# Editing an antibody Fv against a PepSY domain-containing protein

The site on this PepSY domain-containing protein from Chloroflexota posed a mixed chemical problem. One stretch of strand offered backbone hydrogen bonds amid small hydrophobic side chains, while another placed arginine near glutamate. A binder had to cover the first and accommodate both signs of charge at the second. Structures and changes in binding were all predicted, and none was measured.

Target sequence: MSPSETASQAAQAELARRLNVSAEQIQVVSIESVEWPDASLGCPQPGQMYIQVITPGYKVTLSAAGQRYEVHTDLKGRAVMCR

Starting Fv: VH: EVQLVESGGGLIQPGGSLRLSCVVSGFSFNNNSLSWIRQAPGKGLEWVSVIYLSGSTHYADSVKGRFTISRDSSQNTLYLQMNSLRAEDTAVYYCARDGGGFDAWGQGTLVTVSS VL: DIQMTQSPSPLSASVGDRVTITCQASQDVSDYLNWYQQKPGKAPKLLIHDASTLQAGVPSRFSGSGSGTDFTFTISSLQPEDIATYYCQQDDDEPYTFGGGTKVEIK

Modelled complex:
């Protein structure tokens, strides 16, 4: 499985978990390759420290029931949502 | 070098059918959903339809049941099949890439629905 | 459907003027608000996505701000090449809807 396919699947799974729906109900709008500045994947939490290493990953835009969501990933399938 | 090129527009009578094509290059259907967006002469922009990476399709209410979006990944081509055309469907039709905003557009193809 | 109301339209200004266009959504769209420039006979061009993020290659005189329902697009110093119609568009919820456009002209 390519890194972008891994990221897409991880992003869908994370949003599905958060919305309590099946991942098959989530559409992928776009997948963009990004170099995140650190291990927060562009979603830093106030007061937290992150390893300051450029972290390759993806910005995955998803749609669930027509509503848009953004999930950030690394190459290994770790997925976070800033909101 | 992202490019989208629409074709298939023309003059058609009400009730007729027309198929638009959009040939894409410089990006993969695996990375971006694609939409059709139209603009009636002298008017604003209206989103018409999307095809998502999975192949799932969604439509504006004004075209549901009459228009069908589809794609052929082997030909890098997006289609819009338009049936039961009405005068209010007269517009320039754009295909557009969705990358968190419609960040690449074709130059459009004109559809005129008139007697 | 989320209605997008743009003002003013039309707008006349002089070269060098600060130009402000507003866009109001009929419900909260968070920051899922885009701005497009369209010149006569051409396709729209995305200038700003997510309310305030400039697309690559877009001049810094263009800016956007706002969240929720009220959004502002600004040209800090109008140039002759900025003659165009500007559209806002929400992509928070389908159907993705556009404002009515603001035609910007030079006096």
């Amino acid at each position: 499985m390519s890194p972008s396919e891994t990221a897409s699947q991880a992003a869908q799974a994370e949003l599905a978990r958060r919305l309590n729906v099946s991942a098959e109900q989530i559409q992928v709008v776009s997948i963009e390759s990004v170099e995140w500045p650190d291990a927060s994947l562009g979603c830093p939490q106030p007061g937290q420290m992150y390893i300051q290493v450029i972290t390759p990953g993806y910005k995955v835009t998803l749609s669930a029931a027509g509503q848009r969501y953004e999930v950030h990933t690394d190459l290994k399938g770790r997925a976070v949502m800033c909101r | 070098e992202v490019q989208l090129v629409e074709s298939g527009g023309g003059l058609i009578q009400p009730g007729g059918s027309l198929r638009l094509s959009c040939v894409v290059s410089g990006f993969s259907f695996n990375n971006n959903s694609l939409s059709w967006i139209r603009q009636a002469p002298g008017k604003g922009l209206e989103w018409v339809s999307v095809i998502y990476l999975s192949g799932s399709t969604h439509y504006a209410d004004s075209v549901k049941g009459r228009f069908t979006i589809s794609r052929d990944s082997s030909q890098n081509t997006l289609y819009l099949q338009m049936n039961s055309l009405r005068a209010e469907d007269t517009a320039v039709y754009y295909c557009a890439r969705d990358g968190g905003g419609f960040d690449a557009w074709g130059q459009g193809t004109l559809v005129t629905v008139s007697s | 459907d989320i209605q997008m109301t743009q003002s003013p339209s039309p707008l006349s200004a002089s070269v060098g003027d600060r130009v402000t266009i507003t866009c109001q959504a009929s419900q909260d769209v968070s920051d899922y608000l885009n701005w497009y420039q369209q010149k006569p006979g051409k396709a729209p061009k995305l200038l700003i996505h997510d309310a305030s993020t400039l697309q690559a290659g877009v001049p810094s005189r263009f800016s956007g701000s706002g969240s929720g329902t009220d959004f502002t697009f600004t040209i800090s110093s109008l140039q002759p090449e900025d003659i165009a119609t500007y559209y806002c568009q929400q992509d928070d919820d389908e159907p993705y809807t556009f404002g009515g456009g603001t035609k910007v002209e030079i006096k």

Heavy-chain residues carry the prefix H:, light-chain residues L:, and target residues none. Numbering is sequential along each chain and follows no antibody scheme. Initially, the heavy chain lay along the strand from Q27 to I31, and the light chain faced G66, R68, E70 and R83. Each round was made on, and compared with, the template, meaning the best design up to that point.

## Round 1: S to H at position H:54

H:S54, in CDR-H2, hydrogen-bonded to Q27. What histidine produced was essentially unaltered predicted binding, and the template stayed. The ring rested against V28, H:S56 took up a hydrogen bond to Q27, and H:L53 reached V29. These contacts may have offset the lost bond.

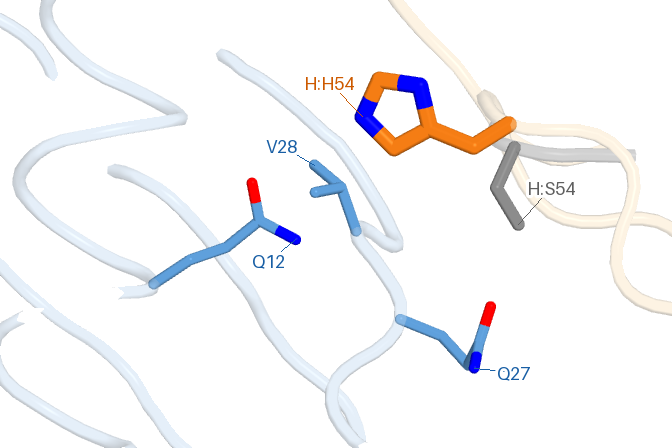
S to H at position H:54 beside Q12, Q27 and V28, with the old side chain gray, the new one orange and target residues blue. Dashes in these pictures mark polar contacts in a single prediction; the text goes by what most predictions agree on, which may be fewer bonds.

## Round 2: S to T at position H:56

H:S56, also in CDR-H2, only grazed Q27. Threonine left the predicted hold on the target looser, and was dropped. The variant could not be placed reliably, and so marginal an original contact did not explain the loss.

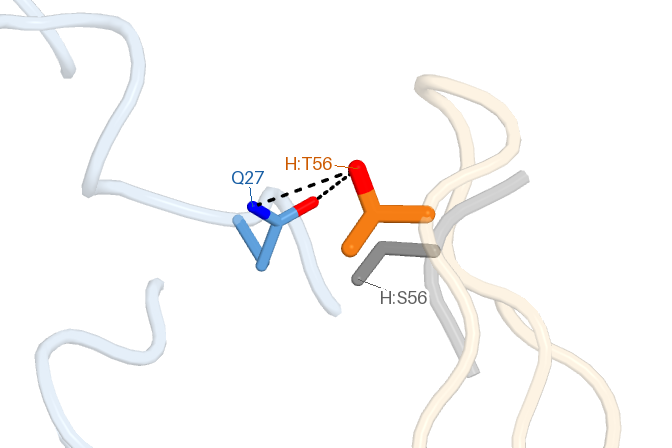
S to T at position H:56, with Q27.

## Round 3: Y to W at position L:32

L:Y32, in CDR-L1, made glancing contact with R68, Y69, E70 and R83. Tryptophan pushed predicted binding sharply upward, and this variant became the template. L:W32 settled against all these residues and hydrogen-bonded to the R68 backbone, while L:D50 gained a salt bridge to R83. The larger indole, with its ring NH donor, probably filled space that tyrosine had only bordered.

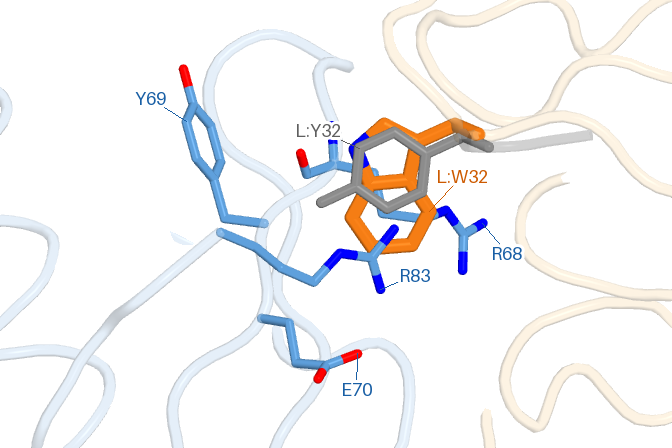
Y to W at position L:32, with R68, Y69, E70 and R83.

## Round 4: Y to M at position H:52 and S to K at position H:56

In this template's CDR-H2, H:Y52 lay against Q27, V29 and S63, and H:S56 against Q27. The variant showed a loss in predicted affinity and was discarded. Methionine kept Q27 and V29 but not S63, lysine still touched Q27, and H:L53 reached V29. A flexible chain may have covered the strand less well than a ring, although lysine could also have been responsible.

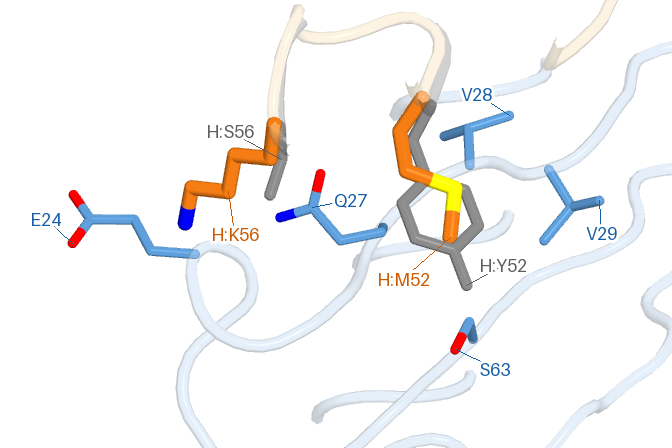
Y to M at position H:52 and S to K at position H:56, with E24, Q27, V28, V29 and S63.

## Round 5: Y to Q at position H:52 and D to W at position H:98

H:Y52 covered Q27, V29 and S63, while H:D98, in CDR-H3, touched V29 and formed a salt bridge with R68. In silico, the pair lowered affinity greatly and was set aside. No dependable binding geometry emerged. Losing either the tyrosine ring or the carboxylate could have mattered, and their effects were not separable.

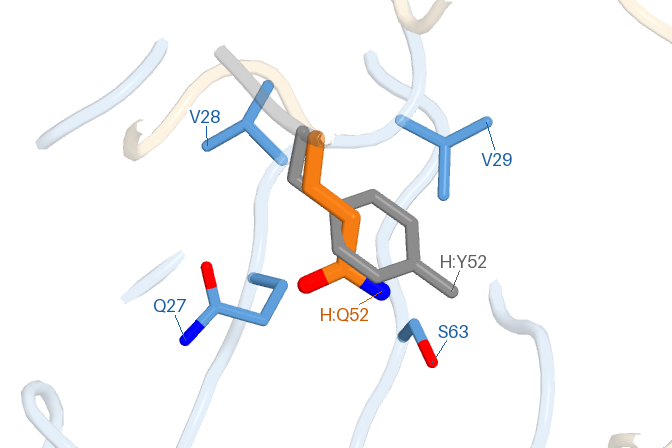
Y to Q at position H:52, laid onto the template's pose, with Q27, V28, V29 and S63.

## Round 6: Y to R at position L:96

L:Y96, in CDR-L3, hydrogen-bonded to R68. What arginine produced was much weaker predicted binding, so tyrosine stayed. L:R96 pressed against R68, bringing positive charges together. L:W32 and L:D50 lost their contacts with R83, and H:L53 lost a backbone hydrogen bond with V28. Repulsion at R68 plausibly disturbed the seating of both chains.

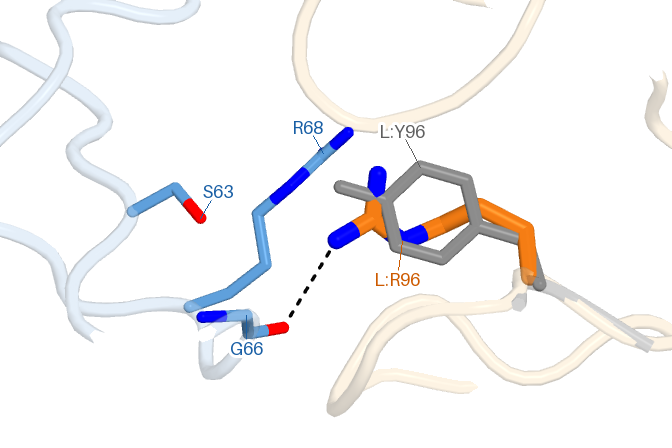
Y to R at position L:96, with S63, G66 and R68.

## Round 7: D to Y at position L:92

L:D92, in CDR-L3, made a backbone-to-backbone hydrogen bond with R68. Tyrosine left the predicted hold about as it was, and was not adopted. The backbone bond survived, and the new side chain lay against Q67 and hydrogen-bonded to it. L:D50 and L:Y96 also settled against R83 and R68, respectively. The position apparently worked mainly through its backbone, since extra contacts brought no clear benefit.

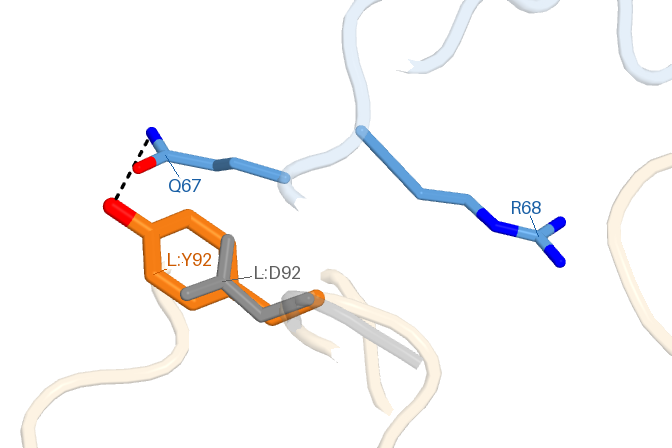
D to Y at position L:92, with Q67 and R68.

## Round 8: D to Y at position H:98

H:D98 touched V29 and paired with the charge of R68. Tyrosine pushed predicted binding steeply downward and was rejected. The complex could not be modelled with confidence. This single edit showed that the position was sensitive in itself, probably because a bulky neutral ring could neither replace the salt bridge nor fit where aspartate had.

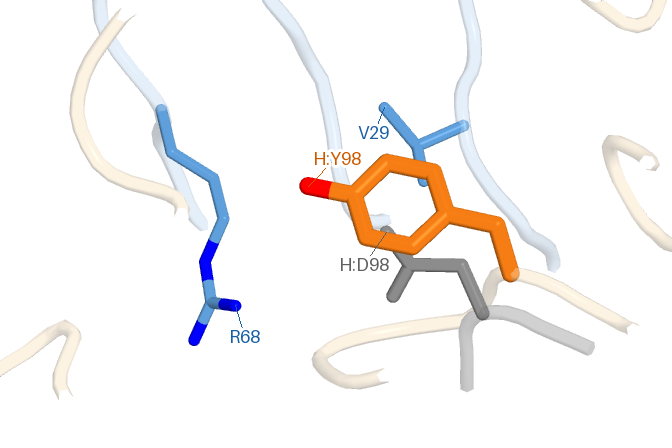
D to Y at position H:98, with V29 and R68.

## Round 9: N to E at position H:30 and G to D at position H:100

H:N30, in CDR-H1, brushed I31, and H:G100, in CDR-H3, brushed S30. The variant showed a large loss in computed affinity and was not retained. H:E30 remained peripheral. H:D100 formed a salt bridge with K59 but sat near E32 and E70, while H:G99 gained a backbone hydrogen bond to R68. Repulsion or the loss of glycine's flexibility may have outweighed these additions, though neither edit was tested alone.

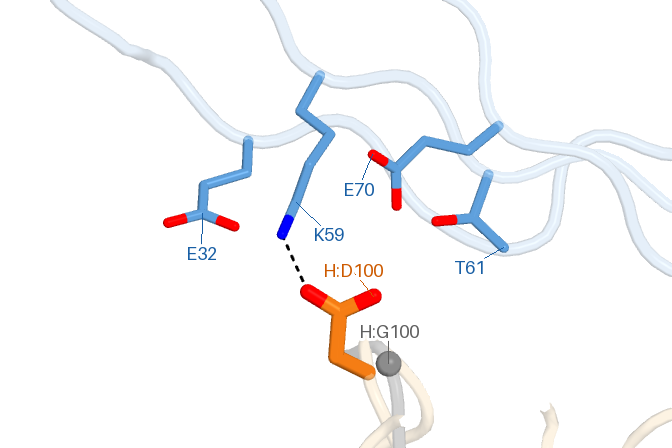
G to D at position H:100, with E32, K59, T61 and E70.

## Round 10: Y to K at position H:52 and D to E at position L:93

H:Y52 rested on Q27, V29 and S63, whereas L:D93, in CDR-L3, merely skirted A65, G66 and Q67. In silico, these edits reduced affinity severely, and the template stood. The variant's placement was uncertain. Exchanging a well-seated ring for a charged chain seemed the likelier cause, but the conservative light-chain edit could not be excluded.

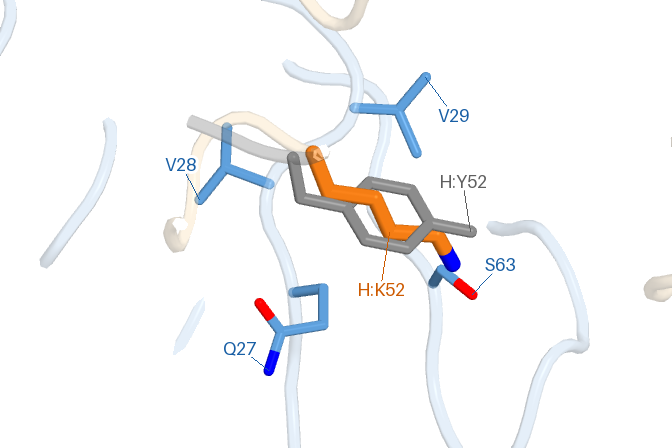
Y to K at position H:52, laid onto the template's pose, with Q27, V28, V29 and S63.

## Round 11: D to N at position L:92 and E to V at position L:94

In CDR-L3, L:D92 bonded backbone to backbone with R68, and L:E94 did likewise with G66, against which it also lay. What the pair produced was tighter predicted binding, and it entered the template. L:N92 kept its bond and added another to the R68 backbone. L:V94 made no lasting contact, L:D93 now touched G66, and H:Y52 lost S63. Asparagine's amide, a donor that aspartate lacks, may have helped, as may shedding negative charge, but neither edit could be credited individually.

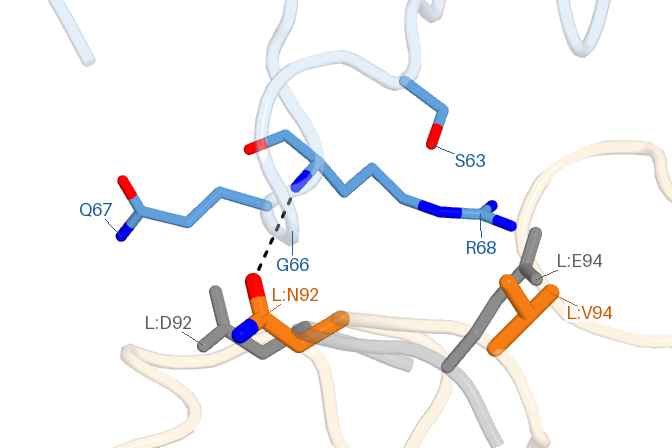
D to N at position L:92 and E to V at position L:94, with S63, G66, Q67 and R68.

## Round 12: D to I at position H:98 and D to L at position L:93

H:D98 contacted V29 and bridged to R68, and L:D93 touched G66. The edits left the modelled hold looser and were abandoned. H:I98 kept only V29, while L:L93 contacted G66 and Q67. H:Y52 regained S63 with a hydrogen bond, and H:S56 met Q27, but L:W32 and L:D91 lost their hydrogen bonds to R68. The thinner network around that arginine probably outweighed the gains.

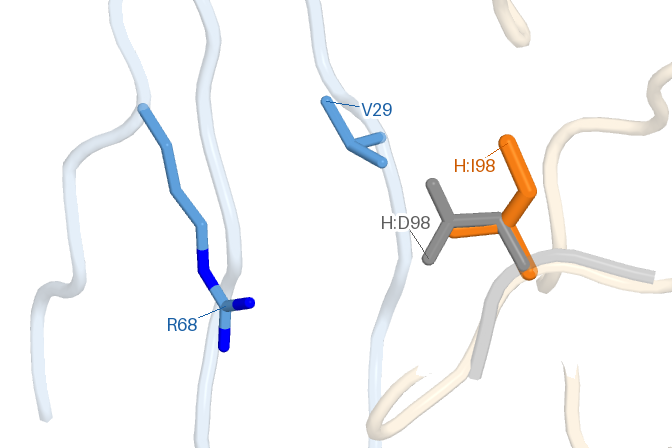
D to I at position H:98, with V29 and R68.

## Round 13: L to I at position H:53 and S to Q at position H:54

In CDR-H2, H:L53 lay against V28 and I31, and H:S54 hydrogen-bonded to Q27. Together, the edits pushed predicted binding upward and were carried forward. H:I53 contacted the whole stretch from V28 to I31 and bonded backbone to backbone with V28. H:Q54 rested on V28, and H:N31 gained a hydrogen bond to S4. Beta-branched isoleucine favors extended backbones and may have suited this strand, although glutamine's share was unresolved.

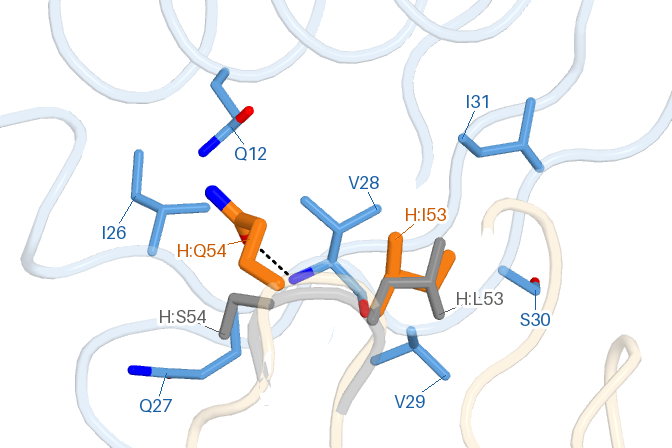
L to I at position H:53 and S to Q at position H:54, with Q12 and I26 through I31.

## Round 14: Y to V at position H:52 and G to P at position H:99

H:Y52 covered Q27 and V29, and H:G99, in CDR-H3, scarcely reached S30. The variant showed a heavy loss in predicted affinity and was not kept. No trustworthy complex was obtained. Valine may have been too short to replace the ring, or proline may have distorted the loop beside H:D98.

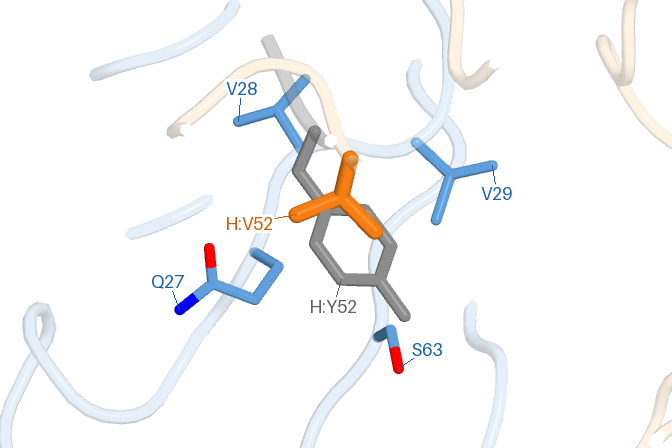
Y to V at position H:52, with Q27, V28, V29 and S63.

## Round 15: N to H at position H:31 and D to E at position H:98

H:N31, in CDR-H1, hydrogen-bonded to S4 and, backbone to backbone, to I31. H:D98 contacted V29 and paired with R68. In silico, the edits did not appreciably alter affinity, and the template remained. All these interactions persisted, histidine also leaned on I31, and H:Q54 bonded to the I26 backbone. The tolerance of glutamate suggested that charge mattered more than exact length at H:98.

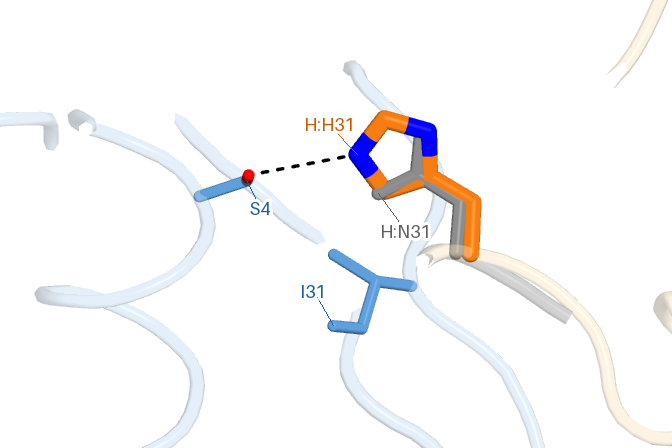
N to H at position H:31, with S4 and I31.

## Round 16: N to R at position H:32

H:N32, in CDR-H1, lay at the fringe of V29 and S30. What arginine produced was practically unchanged predicted binding, so asparagine stayed. H:R32 grazed those residues and E32 without forming a salt bridge, and H:N31 lost its bond to S4. The position was probably too peripheral to exploit the new charge.

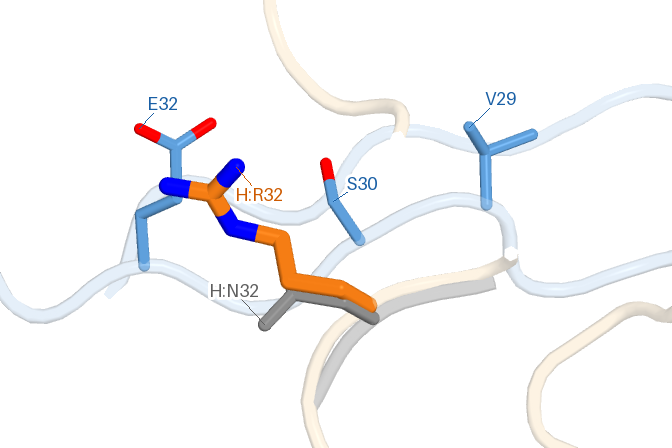
N to R at position H:32, with V29, S30 and E32.

## The final design and what the target favored

The best design came from round 13. It carried L:W32, L:N92, L:V94, H:I53 and H:Q54, had a confidently modelled interface, and was predicted to bind far better than the starting Fv.

Final Fv: VH: EVQLVESGGGLIQPGGSLRLSCVVSGFSFNNNSLSWIRQAPGKGLEWVSVIYIQGSTHYADSVKGRFTISRDSSQNTLYLQMNSLRAEDTAVYYCARDGGGFDAWGQGTLVTVSS VL: DIQMTQSPSPLSASVGDRVTITCQASQDVSDWLNWYQQKPGKAPKLLIHDASTLQAGVPSRFSGSGSGTDFTFTISSLQPEDIATYYCQQDNDVPYTFGGGTKVEIK

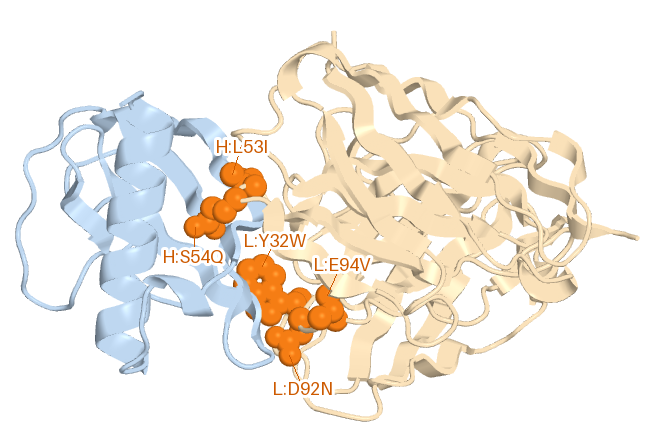
The whole final complex, with the target pale blue, the binder pale orange and side chains differing from the start as orange spheres.

The predictions favored a binder that surrounded R68. That meant a carboxylate at H:98, a broad aromatic hydrogen-bond donor at L:32 and tyrosine at L:96, supported by L:D91 and the backbone of L:92. Asparagine at L:92 was favored together with valine at L:94. Nearby, L:D31 and L:D50 paired with R83.

Along Q27 to I31, the models favored backbone hydrogen bonds from H:31, H:33 and H:53, with hydrophobic cover from H:Y52 and H:I53, the latter accompanied by H:Q54. Every variant lacking H:Y52 fared worse, although each carried a second edit.

The predictions argued against positive charge at L:96, large neutral side chains at H:98, threonine at H:56 and, less certainly, an acid at H:100 near E32 and E70. Added contacts alone did not ensure a predicted gain, and the favored edits built on the existing bonds to R68 and the strand.